# Design review: a nanobody against a Bacillota antibiotic biosynthesis monooxygenase

The binder covers a patch of an antibiotic biosynthesis monooxygenase from Bacillota that runs from a helical face, through a loop, onto a strand near the C-terminus. This surface is largely nonpolar and rich in proline, alanine and valine, with a few charged and polar side chains. The binder is a 120-residue nanobody (VHH) that meets it with its three CDR loops and part of its framework.

Target sequence: MIRVVATFTLKPGHVQEAVEMVRELVELTRREAGCAAYDLAQSTKDEDVLVVLEAWESQAHLDAHSASAHFTAIVPRLAALCAVPPVVDTFTQLI

Starting binder sequence: QVKLQQSGGGLVQPGGSLRLSCAASESVSIISVMGWYRQAPGNQRELVATISRDGFTNYADSVKGRFTISRDNAKNTVYLQMNNLEPGDTAVYYCNLWELDVSGKLSNYWGQGTQVTVSS

Structure prediction before any mutation:
Amino acid sequence: MIRVVATFTLKPGHVQEAVEMVRELVELTRREAGCAAYDLAQSTKDEDVLVVLEAWESQAHLDAHSASAHFTAIVPRLAALCAVPPVVDTFTQLI
Amino acid sequence: QVKLQQSGGGLVQPGGSLRLSCAASESVSIISVMGWYRQAPGNQRELVATISRDGFTNYADSVKGRFTISRDNAKNTVYLQMNNLEPGDTAVYYCNLWELDVSGKLSNYWGQGTQVTVSS
């Protein structure tokens, strides 16, 4: 299982716009082969910080996600809406 | 490795204009965002403007209507046209490239910085 934490620090006051951008992304991604979890969450300490919490059965499934039409259409625009460049951390699940 | 080479900048009077350029050393991904950030002494680096490869733009509120970001995808170059400059625009301006490569790997690159000084 590959786990991913993607962090988007939005330009202030743009959370609702970001949620609207990614609604279809989340719905389509959850239908992809090998997607075990794909959840958008907001930081409880900073309302402008969003994370996508992901779980993929393999690296190959994650690579296919990154090439998908819904990813390539939406993620660059979400990244452009951020106050700082997004951060993506990947992990091999041990437990 | 991608390197970002910045050009432009300098000293200008209030109300003046400057154009910044930033060229990537290699072809950038179709999934990429280029942008400009700035940092004044004693402050944190802040967003100025971003542009996706398909032309979706975002601006800091303080520069809307005065600054225009554009990119030439064939030249792997992003531009910032800065009009009606104010003393508050004085900062080091940094070019940024955020991209996925052909294997889906995410990369984030910064230019060397260029000084913009707006002074009477």

Nothing here is measured: both the structures and the outcomes are computed predictions. Numbering is sequential along each chain and follows no antibody scheme. Every mutation is in the binder, and each trial is compared with the reference, the best design up to that point.

## Trial 1: S52T

In CDR2, S52 rests against P76 on the target's helical face. When S52T is introduced into the starting design, predicted binding improves. Threonine keeps that contact and also reaches target R77, so its extra methyl group probably fills a small gap beside the helix. S52T is carried forward.

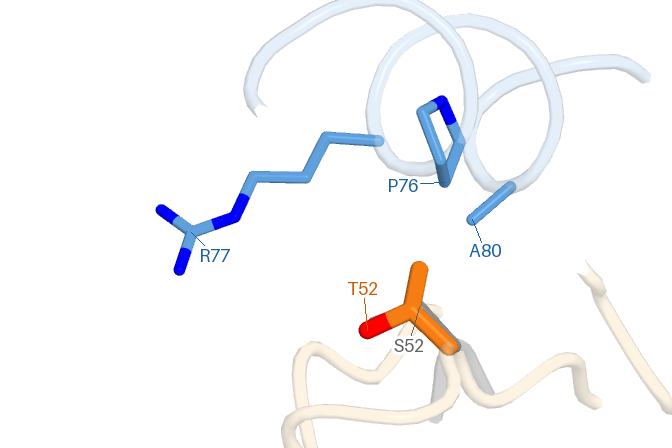
S52T beside target P76, R77 and A80, with the old side chain in gray, the new one in orange and target residues in blue. These views use one predicted model apiece and draw its polar contacts as dashes; some don't hold up in repeat predictions, and the text doesn't count them.

## Trial 2: I31Y

I31, in CDR1, lies against target F71, T72 and P76. Per the model, I31Y probably impairs recognition of the target. Tyrosine retains only the T72 contact, suggesting that a long, flat ring fits this patch less well than a compact, branched side chain. The reference keeps I31.

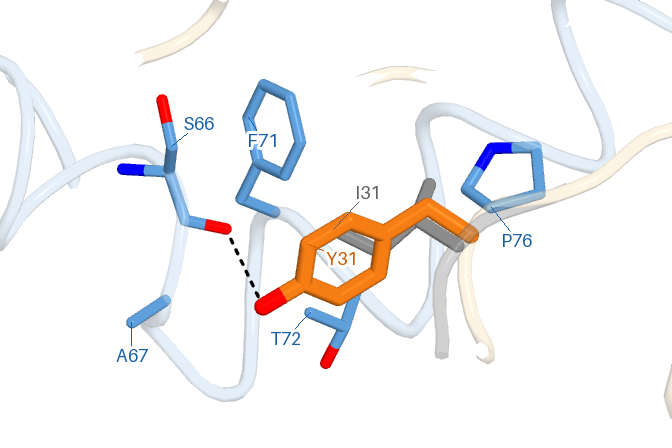
I31Y with target S66, A67, F71, T72 and P76.

## Trial 3: T50S and Y59F

Both positions are in CDR2. T50 touches target A80 and hydrogen-bonds to its backbone, while Y59 uses its own backbone to bond to target K11. With T50S and Y59F together, the complex is predicted to be weaker. The new residues preserve these interactions, so the contacts do not explain the decline. The pair is dropped.

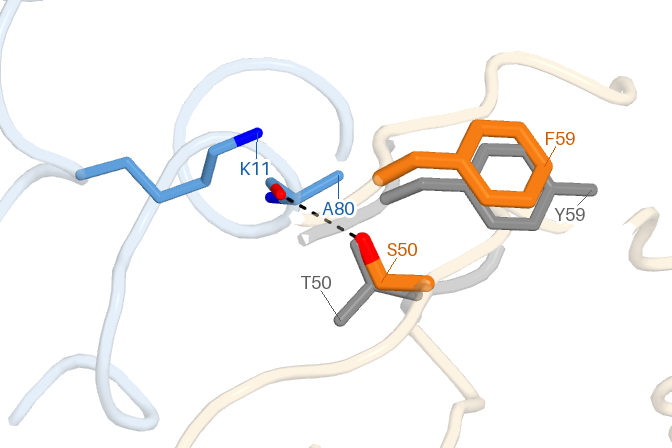
T50S and Y59F with target K11 and A80.

## Trial 4: Y59F

This mutation alone removes the hydroxyl from Y59, whose backbone bonds to target K11. With Y59F in place, the binder is expected to bind about the same. The bond persists, as it needs no hydroxyl, and binder V33 gains contact with target A79. This points to T50S as the likelier cost in trial 3, although it is not tested alone. The reference is unchanged.

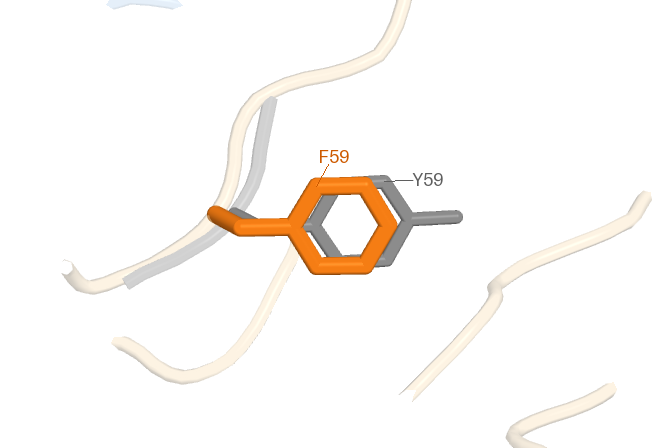
Y59F, with no target residue near enough to be drawn.

## Trial 5: N58W

N58, in CDR2, hydrogen-bonds to target K11 and the backbone of target A80, and leans on target L81. The N58W variant is predicted to bind far less tightly than the reference. The model cannot place it reliably on the target. A bulky indole probably neither fits this space nor replaces the amide's hydrogen bonds. N58 stays.

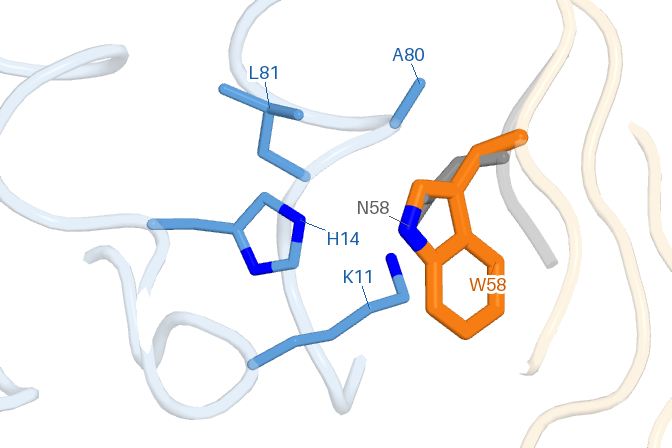
N58W with target K11, H14, A80 and L81.

## Trial 6: D54I

D54, in CDR2, forms a salt bridge with target R77. For D54I, the computed effect on binding is strongly unfavorable. No dependable binding arrangement emerges. Isoleucine cannot pair with the arginine's positive charge, which is the likely cause. D54 is retained.

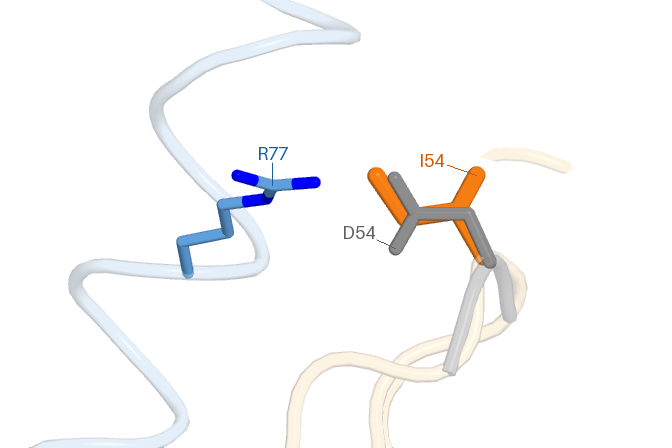
D54I laid onto the earlier design's pose, with target R77.

## Trial 7: T52N

T52 sits against target P76 and R77. When T52N is introduced into the reference, predicted binding declines sharply. The binder's position becomes uncertain, leaving no new contacts to interpret. Asparagine is longer and more polar than threonine and lacks its methyl, so it may suit this close approach to the helix poorly. T52 stays.

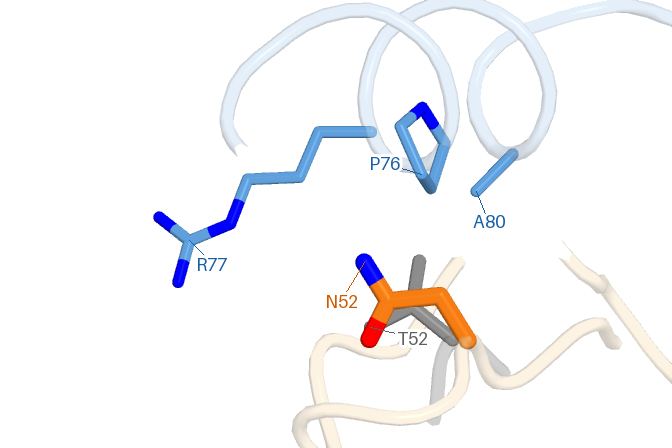
T52N laid onto the earlier design's pose, with target P76, R77 and A80.

## Trial 8: G104N

G104, in CDR3, only grazes target S66. Per the model, G104N probably enhances recognition of the target. Asparagine reaches target D63, although binder N58 loses its bond to target K11 and binder L100 leaves target F71. A polar side chain plausibly suits this polar edge of the site, and replacing glycine may also steady the loop. G104N joins S52T in the reference.

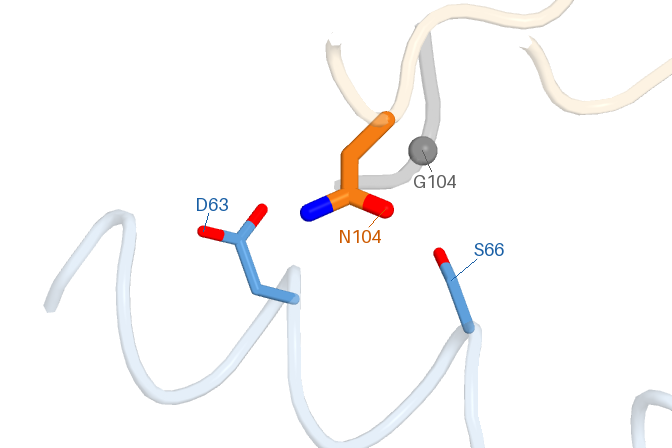
G104N with target D63 and S66.

## Trial 9: F56E

The ring of F56, in CDR2, covers target R77, A80 and L81. When F56E is introduced, the modelled complex is much weaker. Glutamate forms a salt bridge with R77 but gives up A80 and L81. Binder D54 loses its own bridge and binder T52 comes off the helix, while contacts with target K11 increase. The new charge seems to displace an existing ion pair at the price of nonpolar packing. F56 stays.

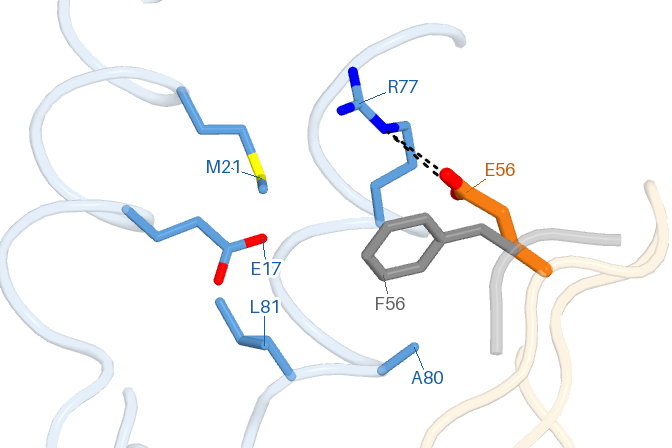
F56E with target E17, M21, R77, A80 and L81.

## Trial 10: D54A and N104P

Binder D54 pairs with target R77, and binder N104 touches target D63. With D54A and N104P in place, the binder is expected to bind less well. Alanine makes no lasting contact, and proline lies against target L62. Framework contacts with target A83 and V84 disappear, while others form with target F71, A79 and V87. The missing salt bridge is a plausible cost, but the two effects cannot be separated. Neither mutation is kept.

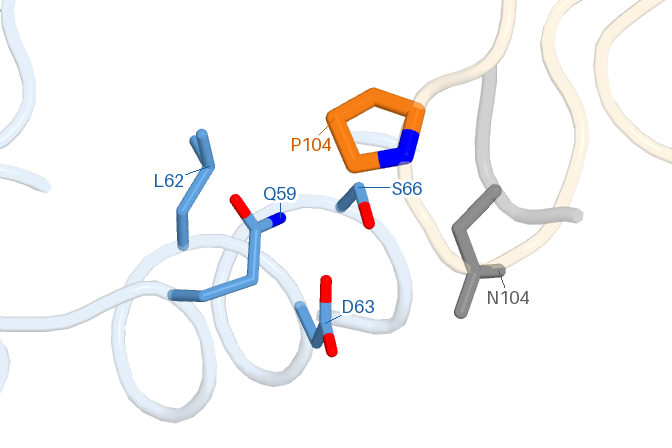
N104P with target Q59, L62, D63 and S66.

## Trial 11: N96W and L106I

In CDR3, N96 just brushes target P85, and L106 rests on target V88. The variant with N96W and L106I is predicted to bind far less tightly than the reference. The new residues contact P85 and V88 respectively, but binder W98 loses both its packing against P85 and its bond to the backbone of target P86. The added tryptophan may crowd W98 aside, though L106I could contribute. Both are dropped.

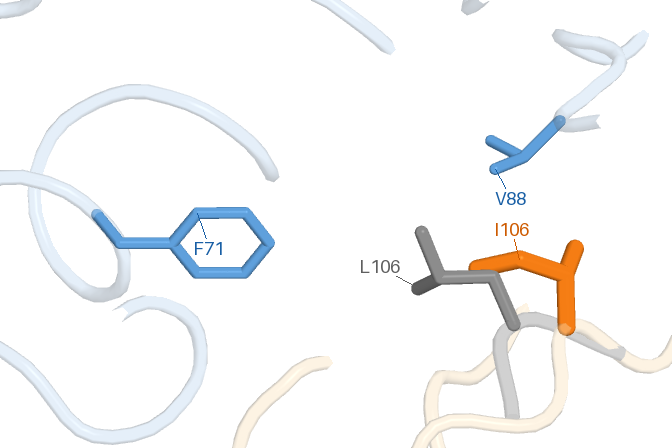
L106I with target F71 and V88.

## Trial 12: T52N and N58D

Binder T52 contacts target P76 and R77, while binder N58 touches target A80 and L81 and bonds to the A80 backbone. For T52N with N58D, the predicted effect on binding is strongly unfavorable. The model finds no convincing placement. T52N already has this effect alone, so little can be concluded about N58D, although a charged aspartate cannot donate a hydrogen bond as the amide does. The reference stands.

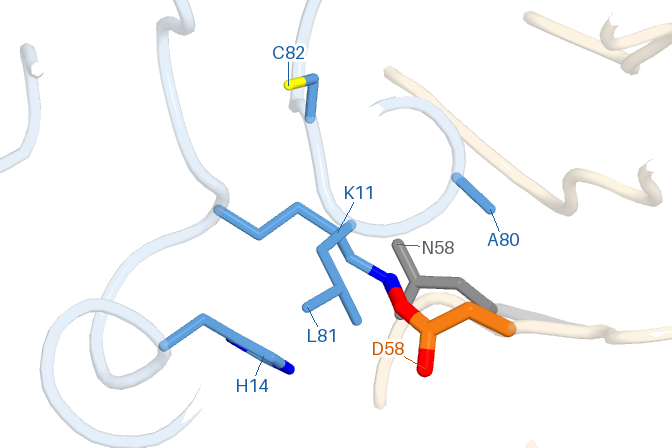
N58D with target K11, H14, A80, L81 and C82.

## Trial 13: T52D and D54E

Binder T52 lies against target P76 and R77, beside the salt bridge made by binder D54. When T52D and D54E enter the reference, predicted binding falls steeply. D52 scarcely reaches P76, and E54 finds no stable partner despite keeping the charge. Binder F56 and N58 also lose target L81. Pairing with R77 may need precise geometry, or the neighboring acids may repel each other. Neither mutation is isolated, and neither is kept.

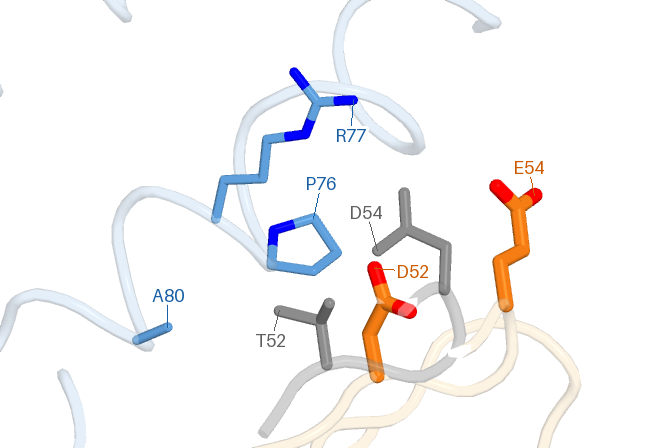
T52D and D54E with target P76, R77 and A80.

## Trial 14: F56L

Binder F56 spans target R77, A80 and L81. Per the model, F56L probably impairs recognition severely. Leucine touches only R77, and binder V33 and T50 lose their packing against A80. Added contacts with target K11 do not appear to compensate. Together with F56E, this suggests that the position needs the breadth of an aromatic ring as well as nonpolar character. F56 is retained.

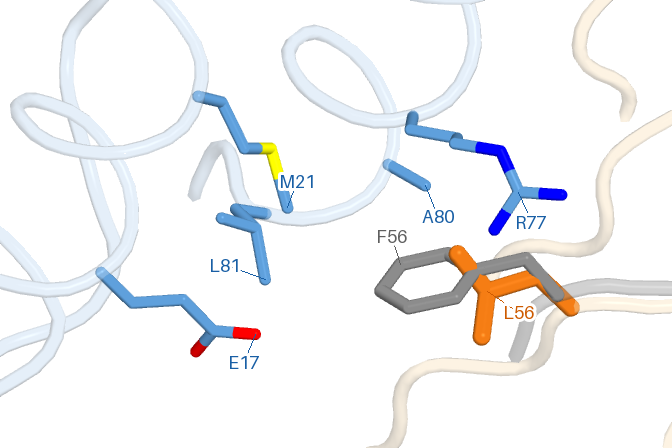
F56L with target E17, M21, R77, A80 and L81.

## Trial 15: D54T

Here a small, polar, uncharged residue replaces D54, the partner of target R77. When D54T is introduced, the complex is predicted to be much weaker. Threonine makes no persistent contact, and binder T52 also loses R77. Every variant lacking D54 fares worse, which suggests that a short, charged side chain matters here. D54 stays.

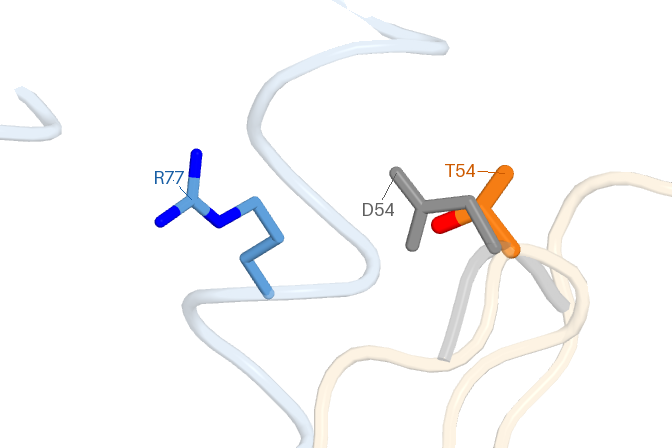
D54T with target R77.

## Trial 16: I31V and L106S

Binder I31 touches target F71, T72 and P76, and binder L106 touches target V88. With I31V and L106S in place, the binder is expected to bind better. Both smaller residues keep those partners. Binder L100 shifts from target S66 to F71 and V88, and binder V33 gains target A79, while binder W98 and N104 lose target V75 and D63 respectively. Less bulk may let L100 settle onto nonpolar surface, but neither mutation can be credited alone. Both are carried forward.

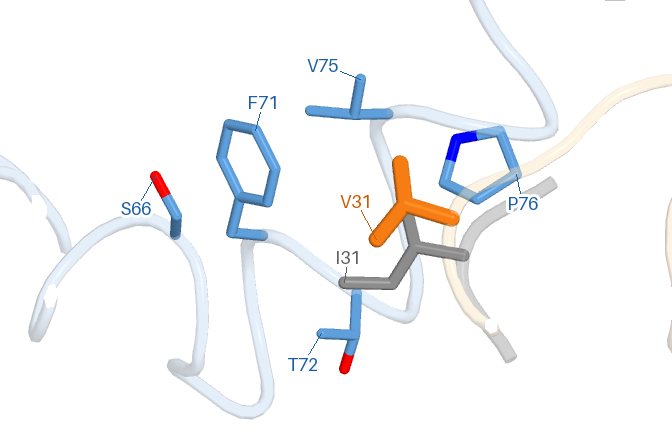
I31V with target S66, F71, T72, V75 and P76.

## Trial 17: I30V and W98R

I30, in CDR1, only skims target T72 and P76. W98, in CDR3, lies across target A79, P85 and P86 and bonds to the P86 backbone. The variant with I30V and W98R is predicted to bind far less tightly than the reference. V30 makes no stable contact, and R98 keeps the P86 interactions but loses A79 and P85. Binder L100 moves off target V88 toward the helix. Losing the broad indole is the likelier cause, though it is not isolated. Neither mutation is kept.

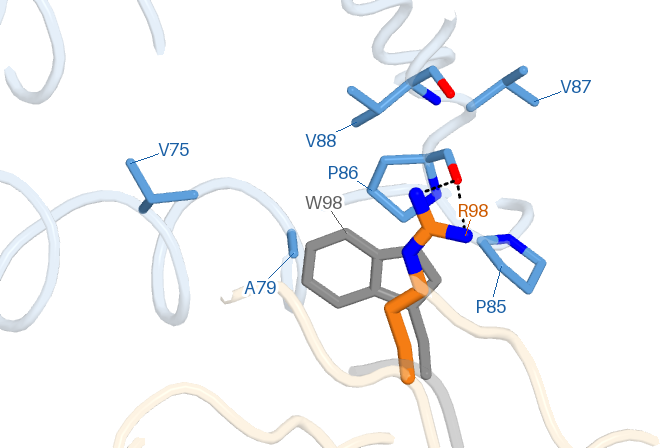
W98R with target V75, A79, P85, P86, V87 and V88.

## The design with I31V, S52T, G104N and L106S

The best design overall is the reference set in trial 16. It is predicted to bind far better than the starting nanobody, and its interface is modelled with confidence.

Final binder sequence: QVKLQQSGGGLVQPGGSLRLSCAASESVSIVSVMGWYRQAPGNQRELVATITRDGFTNYADSVKGRFTISRDNAKNTVYLQMNNLEPGDTAVYYCNLWELDVSNKSSNYWGQGTQVTVSS

In this complex, binder N104 lies against target L62 and hydrogen-bonds to target S66. Target K11 forms hydrogen bonds with binder N58 and the backbone of binder Y59, plus a salt bridge with framework D61.

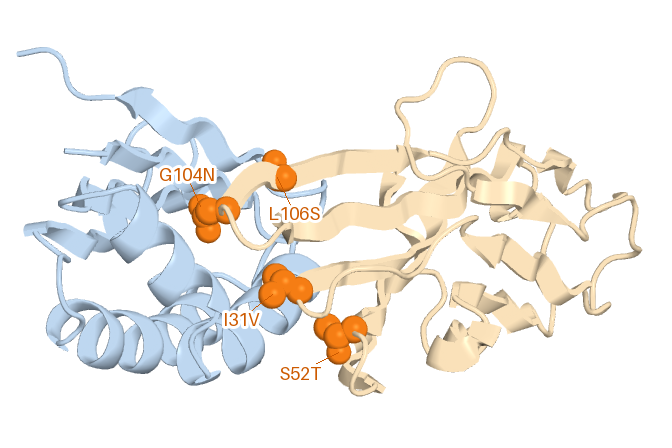
The whole final complex, with the target in pale blue, the binder in pale orange and side chains that differ from the start as orange spheres.

## What this target wants from a binder

The predictions favor a closely fitted CDR2 along the target helix from P76 to L81. On the binder, that means threonine at 52 against target P76 and R77, aspartate at 54 to pair with R77, and phenylalanine at 56 to cover R77, A80 and L81. Binder T50 and N58 supply hydrogen bonds to the target A80 backbone, though the case for threonine at 50 is indirect. The hydroxyl of binder Y59 appears dispensable.

Over the target's loop and strand, the predictions favor keeping binder W98 on target P85 and P86. Framework Y37, L47 and W110 also cover that loop, but no trial varies them. Binder V31 and S106 are favored as a pair, with L100 against target F71 and V88, and asparagine at binder position 104 is favored over glycine at the polar edge.

The predictions argue against bulky aromatics at binder positions 31 and 58, and possibly at 96. They also disfavor longer polar residues at 52, glutamate or leucine at 56, and every replacement tried for D54. Extra negative charge near target R77 brings no predicted gain in the variants tried, so the favored arrangement is a well-placed aspartate with close nonpolar packing beside it.